# An antibody Fv against ribosomal protein uL23

The antibody Fv studied here covered a surface of large ribosomal subunit protein uL23 made of loops and parts of helices. Hydrophobic side chains from near both ends of the target's sequence lay there alongside acidic residues and lysines.

Target sequence: MENKEIMLKPVISEKSYTLANASNKYVFSVDTGVNKIEIKKAVESKYKVKVLDVNTVVRPGKRTRDWKTNKSSRKSDTRKAIVTLKKGDKIDEFLNI

Starting design: VH: QVQLQESGPGLVKPSETLSLTCTVSGFSLTPLGGHWVRQAPGKGLEWLGVIVYNGRTLYNTPFTSRLTISVDTSKNQFSLKLSSVTAADTAVYYCARYEKRGTWHWGQGTLVTVSS VL: EIVLTQSPDFQSVTPKEKVTITCRASQVVLTQLHWYQQKPDQSPKLLIKHASTLESGIPSRFSGSGSGTDFTLTINSLEAEDAATYYCQQILLLPVTFGQGTKLEIK

In silico complex, binder last:
């Protein structure tokens, strides 16, 4: 079975909002096992946009303990993806105009 | 300066389809998209849905089965169709469009009455 | 969906008095909240954009404050023409949502 569903959770903050408006860069929270190619495909498919670049960062949880026994227990570690869109493309569900 | 004007029949029979058009004039008309909002008499404002620049639509949950929003860029218009109407769909219907800096410009509104 | 709750629903007010209307969002909307005035048979008229910025042409007796989830519209010295229904609107996320409205009447 080759299809892999990817959860894309928009990150809402003043910083992420500024990135979207000023730089056309959108921040998502994703599972740590998801690579950049998968993130690109998921964003392009869901929002009908062209992704130019994906950068990822692992965010250790606030408590810094290992919460990775299963999905309901993994509250500490997160992975964020910063997705750059083609000029002129936007994700309106994230930043309503 | 952008201006919006709603048009369409003011009276619609129950079970039929309510159809409205918003004509957009002024600067920065492409790509074209916009919102629909309604207000039943004596009630608050209710967002119906949007069509955005790339043709994607998002409809408010209660309306997903009955609402269609479309755009005609050659006429600078976007349109609303609401099927299977009842008296509860009687309202003033507004179109609105994003303006620079995240605010909206509103049309004047048009009353649609659903009655036999 | 972000729910906006206004308070009060209705207020009868003496001219020249200060009026305060609140809007509380069910989740953070940053400063992406607008205030509208609506008179009967008219479309909503933008008063305050982005929580605190007065729209051009709106009298300075109107002001807005707040960020995040708690927002306030203030009319510092009510005039008779301010009798209307007031709505807050968030535009951070779809679906776009409005407060239920606050009706102001003149005593």
């Amino acid at each position: 079975m080759e299809n892999k569903e990817i959860m894309l959770k928009p990150v809402i903050s003043e910083k992420s909002y500024t990135l979207a408006n000023a730089s056309n860069k959108y921040v998502f929270s994703v599972d740590t096992g998801v690579n950049k190619i998968e993130i690109k495909k998921a964003v392009e498919s869901k929002y009908k946009v062209k992704v130019l670049d994906v950068n990822t960062v692992v965010r250790p949880g606030k408590r810094t303990r290992d919460w990775k026994t299963n999905k309901s227990s993994r509250k500490s570690d997160t992975r964020k993806a910063i997705v750059t869109l083609k000029k002129g493309d936007k994700i309106d569900e994230f930043l309503n105009i | 300066q952008v201006q919006l004007q709603e048009s369409g029949p003011g009276l619609v029979k129950p079970s039929e389809t309510l159809s409205l058009t918003c004509t957009v004039s002024g600067f920065s008309l492409t790509p074209l998209g916009g919102h629909w909002v309604r207000q039943a008499p004596g009630k608050g404002l209710e967002w119906l849905g949007v069509i955005v620049y790339n043709g994607r639509t998002l409809y408010n949950t209660p309306f997903t089965s009955r609402l269609t929003i479309s755009v005609d860029t050659s006429k600078n218009q976007f349109s609303l169709k609401l099927s299977s109407v009842t008296a509860a769909d009687t309202a003033v219907y507004y179109c609105a469009r994003y303006e620079k800096r995240g605010t909206w410009h509103w049309g004047q509104g048009t009353l649609v009455t659903v009655s036999s | 969906e972000i729910v906006l709750t206004q308070s009060p629903d209705f207020q009868s007010v003496t001219p020249k008095e200060k009026v305060t209307i609140t809007c509380r969002a069910s989740q953070v909307v940053l400063t992406q909240l607008h205030w509208y005035q609506q008179k009967p048979d008219q479309s909503p008229k933008l008063l305050i954009k982005h929580a605190s910025t007065l729209e051009s042409g709106i009298p300075s007796r109107f002001s807005g404050s707040g960020s995040g989830t708690d927002f306030t519209l203030t009319i510092n010295s009510l005039e008779a023409e301010d009798a209307a229904t007031y709505y807050c609107q968030q535009i951070l996320l779809l679906p776009v949502t409005f407060g239920q409205g606050t009706k102001l009447e003149i005593k």

All structures and binding effects described here were computed rather than measured, so however plausible, they remain predictions. Residues are numbered sequentially along each chain, not by an antibody convention.

## CDR-H2 and the base of CDR-L3

The first candidate had histidine in place of heavy-chain Arg56, which lay against target Tyr47 and Lys48 and formed a salt bridge with Glu93. When this edit was made, predicted binding stayed about level. The binder adopted a different pose, with the histidine grazing target Ile12, so the tie said little about the original contacts. Arginine stayed.

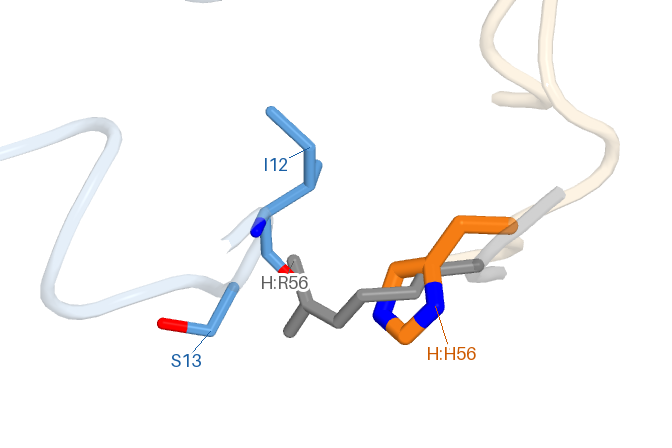
Histidine (orange) in place of heavy-chain Arg56 (gray), with target Ile12 and Ser13 (blue) and the old binder laid onto the new pose. Here and below, any dashes link polar atoms that lie close in one sampled model; the text follows the consensus of the predictions, so the two can differ.

Next came glycine in place of light-chain Ile91, which only brushed target Asn96. Scoring suggested essentially unchanged binding, and the edit was not kept. Glycine had similarly faint contact with target Ile97, so the larger side chain probably contributed little.

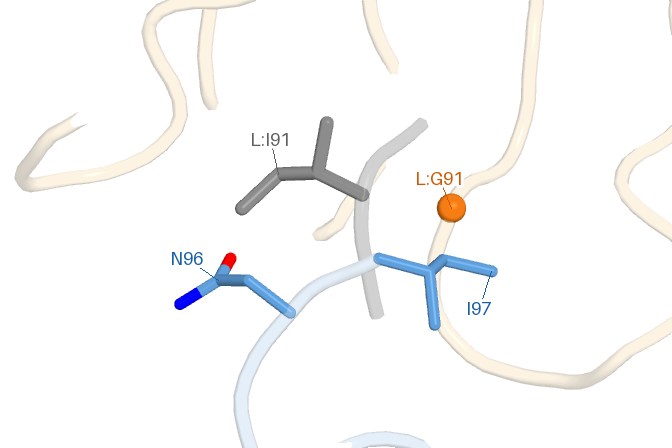
Glycine in place of light-chain Ile91, with target Asn96 and Ile97.

Another candidate put arginine in place of heavy-chain Tyr53, which hydrogen-bonded to target Asp89 and the backbone of Lys90. With this edit, the binder was expected to bind more tightly, and it became the best design so far. Arginine rested on target Asp92 and formed a salt bridge, a charge pairing that may explain the gain. Other contacts shifted too: light-chain Leu92 gained a backbone-to-backbone hydrogen bond with target Leu95, while light-chain Gln32 lost its bond to target Tyr17.

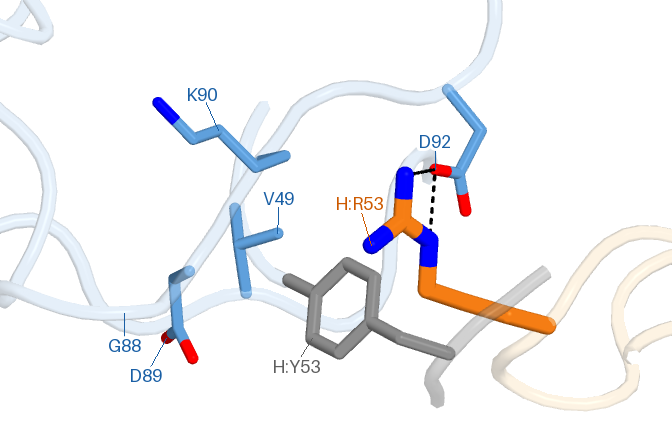
Arginine in place of heavy-chain Tyr53, with target Asp89, Lys90 and Asp92.

Tyrosine in place of heavy-chain Val52 was then paired with methionine in place of heavy-chain Arg53. Both old residues leaned on target Asp92. The change seemed to hurt predicted binding badly and was dropped. No reliable pose emerged. Lost charge or added bulk could have been responsible, but the pair did not separate them.

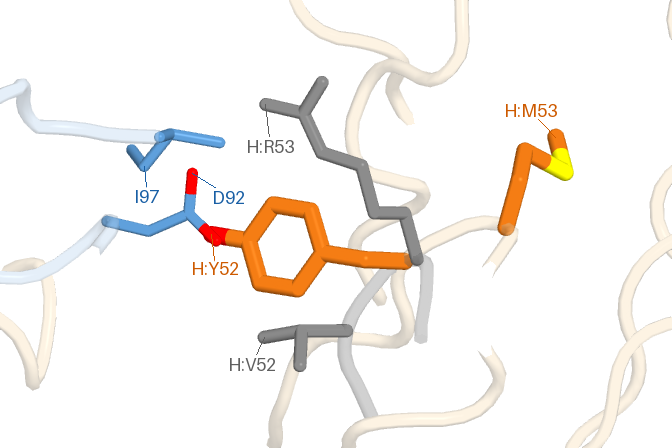
Tyrosine and methionine in place of heavy-chain Val52 and Arg53, with target Asp92 and Ile97.

## The light chain beside target Ile12 and Tyr17

Light-chain Leu92 sat against target Tyr17, its backbone bonded to that of target Leu95. When proline was put in its place, predicted binding fell sharply. The complex could not be modelled with confidence. Proline lacks an amide hydrogen and restricts the backbone, so it may have disrupted that pairing.

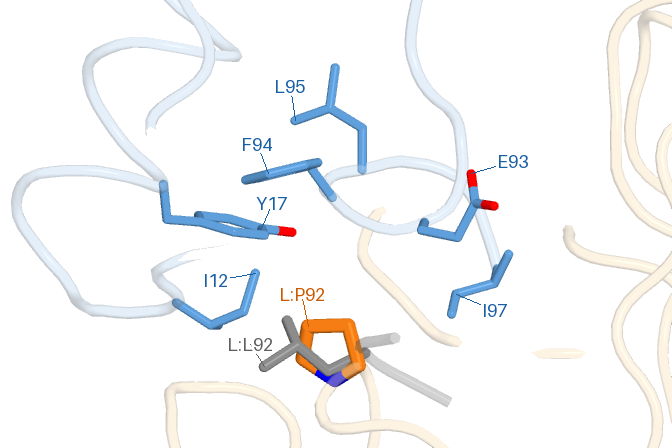
Proline in place of light-chain Leu92, with target Ile12, Tyr17 and Leu95.

Phenylalanine in place of light-chain Leu92 brought an aromatic ring to the same spot beside target Tyr17. Scoring suggested far poorer binding, again without a dependable pose. Hydrophobicity alone was apparently insufficient, and the ring may have been too large.

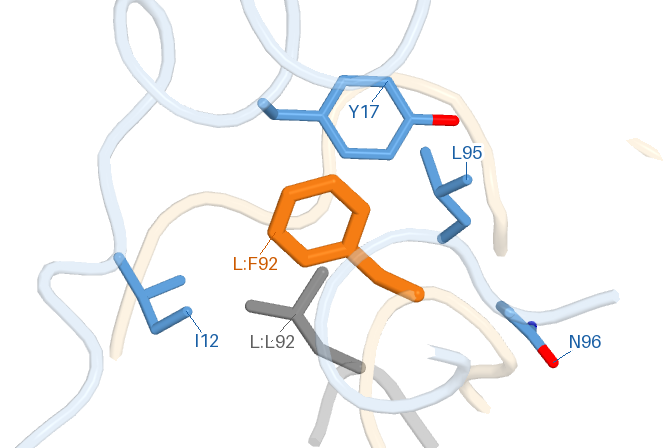
Phenylalanine in place of light-chain Leu92, with target Ile12, Tyr17, Leu95 and Asn96.

Asparagine in place of light-chain Leu92 offered target Tyr17 a polar neighbour of roughly similar shape. With it, the binder was expected to bind much less tightly, and its placement was uncertain. The site seemed to need nonpolar character as well as fit. Leucine was retained over all three replacements.

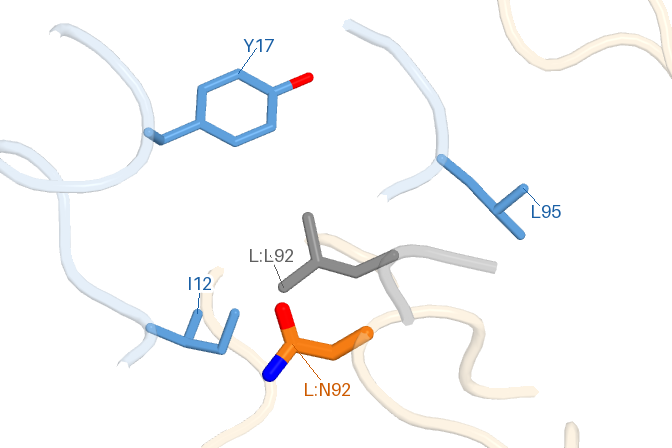
Asparagine in place of light-chain Leu92, laid onto the earlier design's pose, with target Ile12, Tyr17 and Leu95.

In CDR-L1, a candidate carried serine in place of light-chain Val28, which just reached target Ile12. The change seemed to hurt modelled binding, so valine stayed. Serine made no stable target contact, and the backbone bond between light-chain Leu92 and target Leu95 disappeared amid other shifts. Valine may have helped position the light-chain loops.

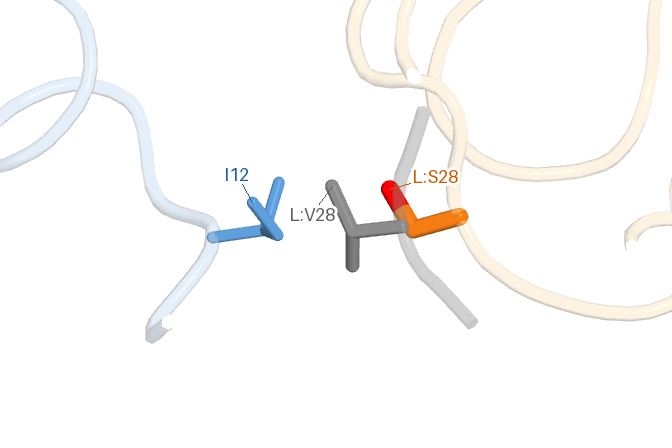
Serine in place of light-chain Val28, with target Ile12.

## The CDR-H2 turn and the light-chain loops

The next candidate combined lysine in place of heavy-chain Asn54 with glutamate in place of heavy-chain Gly55. The asparagine hydrogen-bonded to the backbone of target Tyr47, while the glycine had no lasting contact. When both edits were made, predicted binding went up, and both were carried forward. Lysine bonded to the backbone of target Lys48 and formed a salt bridge with Asp89, whereas glutamate found no steady partner. The new charge pair was a plausible cause, though neither edit was tested alone.

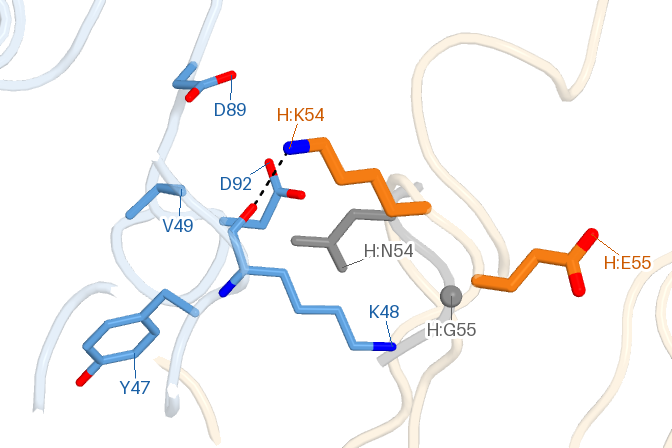
Lysine and glutamate in place of heavy-chain Asn54 and Gly55, with target Tyr47, Lys48 and Asp89.

Lysine in place of light-chain Val28 came together with phenylalanine in place of light-chain Leu93. The valine skimmed target Ile12, and the leucine nestled among target Pro10, Ile12 and Phe94. Scoring suggested poorer binding, and neither edit was kept. Lysine had no consistent contact, phenylalanine retained only Ile12, and light-chain Leu92 lost its hydrogen bonds to target Tyr17 and Leu95. Either edit might have unsettled the loops.

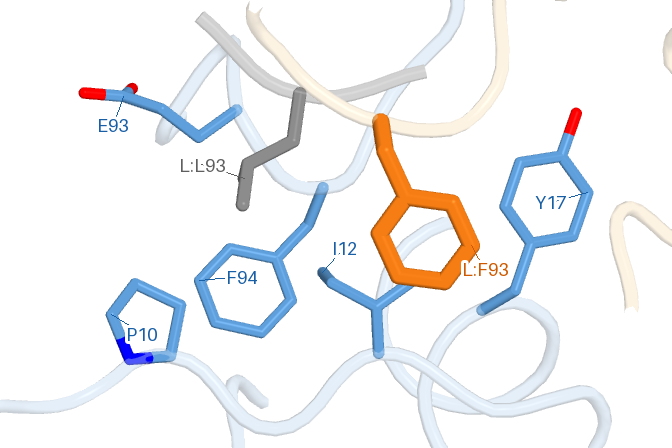
Phenylalanine in place of light-chain Leu93, with target Pro10, Ile12 and Phe94.

Glycine in place of light-chain Ile91 was tried again on the best design so far, where the isoleucine grazed target Leu95. With glycine, the binder was expected to bind about as tightly, so isoleucine remained. The faint contact persisted and light-chain Leu92 gained contact with target Ile12, but the isoleucine side chain again appeared dispensable.

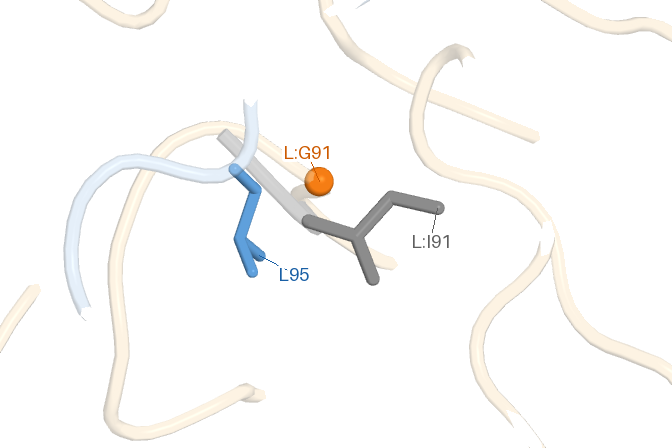
Glycine in place of light-chain Ile91, with target Leu95.

One candidate edited both chains, with asparagine in place of heavy-chain Val52, which rested on target Asp92, and valine in place of light-chain Ile91, which brushed target Leu95. The change seemed to hurt predicted binding and was discarded. The new valine lightly touched target Leu95 and Asn96. Asparagine hydrogen-bonded to target Asp92, and heavy-chain Arg56 gained a salt bridge there, but heavy-chain Arg53 lost its hold on that aspartate. The new bonds may have displaced better ones, although neither edit was isolated.

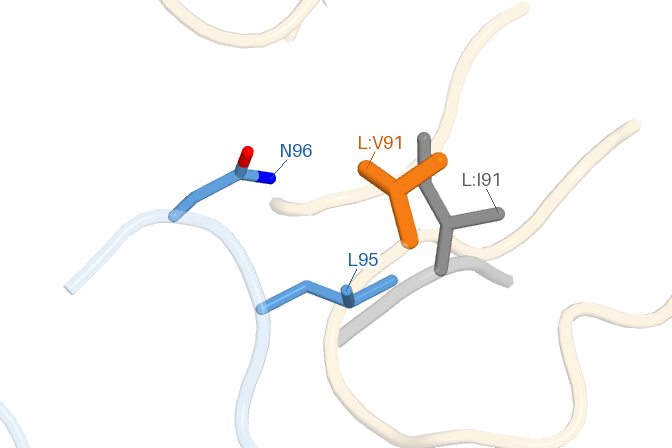
Valine in place of light-chain Ile91, with target Leu95 and Asn96.

## Along target Glu93 to Leu95

Isoleucine was then tried in place of light-chain Leu92, which lay on target Tyr17 and used its backbone to hydrogen-bond with Tyr17 and Leu95. When this edit was made, predicted binding rose, giving a new best design so far. Isoleucine preserved those contacts and also reached target Ile12. Branching closer to the backbone probably improved the fit while keeping leucine's size and aliphatic character.

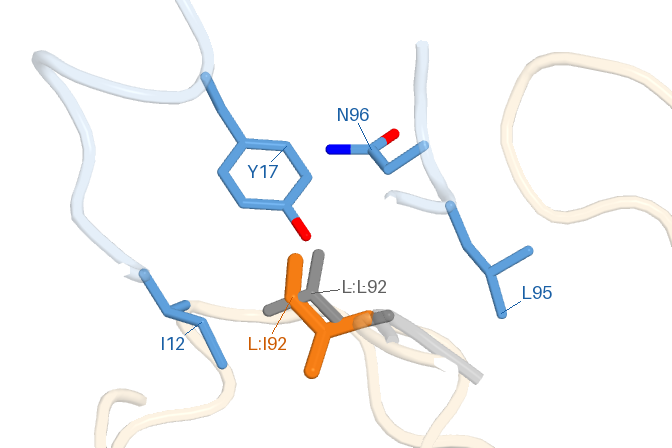
Isoleucine in place of light-chain Leu92, with target Ile12, Tyr17, Leu95 and Asn96.

Histidine in place of heavy-chain Arg56 returned in this background. The arginine lay along target Tyr47 and Lys48, bonded to the Tyr47 backbone and paired with Glu93. Scoring suggested far poorer binding, so arginine stayed. The pose changed, leaving histidine against target Ile12. Shorter and mostly uncharged, histidine probably could not replace those contacts, and a different pose may have matched the starting design while falling well short of the improved one.

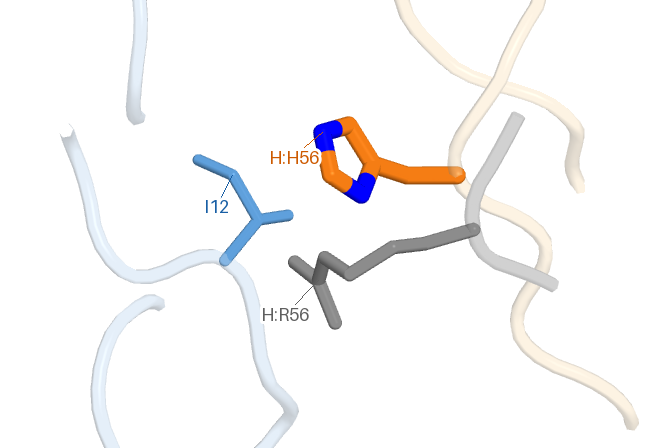
Histidine in place of heavy-chain Arg56, with target Ile12 and the old binder laid onto the new pose.

Another candidate had isoleucine in place of light-chain Val96, which scarcely reached target Leu95. With it, the binder was expected to bind about as tightly, and valine was kept. Isoleucine made fuller contact with Leu95, but apparently added too little to matter.

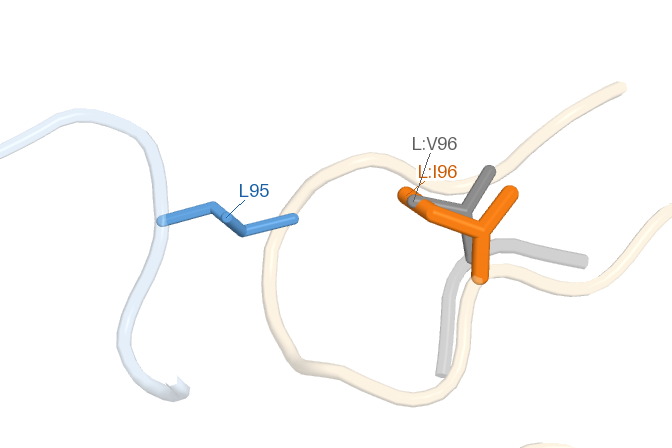
Isoleucine in place of light-chain Val96, with target Leu95.

Histidine in place of light-chain Leu93 altered the side chain facing target Pro10, Ile12 and Phe94. The change seemed to hurt computed binding and was not adopted. Histidine kept those neighbours, touched target Glu93, and hydrogen-bonded to target Tyr17 and the Glu93 backbone. The contacts did not explain the loss, though removing water from a polar ring may have cost more than the bonds returned.

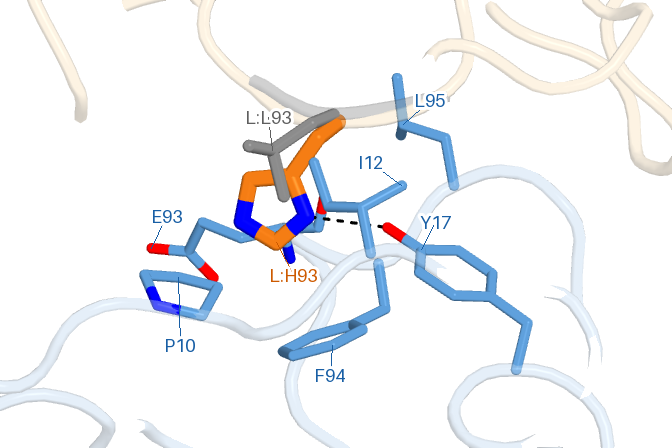
Histidine in place of light-chain Leu93, with target Pro10, Ile12, Tyr17, Glu93 and Phe94.

## The whole interface

The best design overall carried heavy-chain Arg53, Lys54 and Glu55 together with light-chain Ile92. It was predicted to bind far better than the start, with a confidently modelled interface.

Final design: VH: QVQLQESGPGLVKPSETLSLTCTVSGFSLTPLGGHWVRQAPGKGLEWLGVIVRKERTLYNTPFTSRLTISVDTSKNQFSLKLSSVTAADTAVYYCARYEKRGTWHWGQGTLVTVSS VL: EIVLTQSPDFQSVTPKEKVTITCRASQVVLTQLHWYQQKPDQSPKLLIKHASTLESGIPSRFSGSGSGTDFTLTINSLEAEDAATYYCQQIILLPVTFGQGTKLEIK

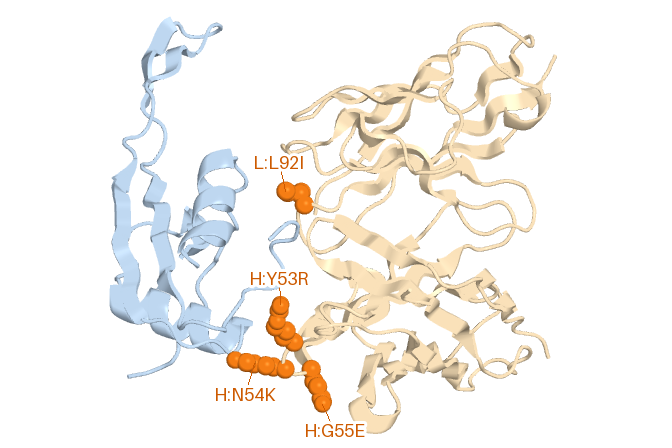
The final complex, with the target pale blue, the binder pale orange and side chains that differ from the start as orange spheres.

In the heavy chain, the predictions favored long, positive side chains facing the target's acids: Arg53 at target Asp92, Arg56 at target Glu93, and Lys54, tested only alongside heavy-chain Glu55, at target Asp89. Both candidates that replaced the small heavy-chain Val52 fared worse, though each carried another edit.

In the light chain, they favored medium-sized aliphatic residues: Ile92 against target Ile12 and Tyr17, its backbone paired with target Leu95, and Leu93 against target Pro10, Ile12 and Phe94. Light-chain positions 91 and 96 tolerated the single edits tried.

The predictions argued against proline, phenylalanine or asparagine at light-chain 92, histidine at light-chain 93, serine at light-chain 28 and, in the improved interface, histidine at heavy-chain 56. On this surface, they favored matched charges and snug nonpolar packing over simply adding hydrogen bonds.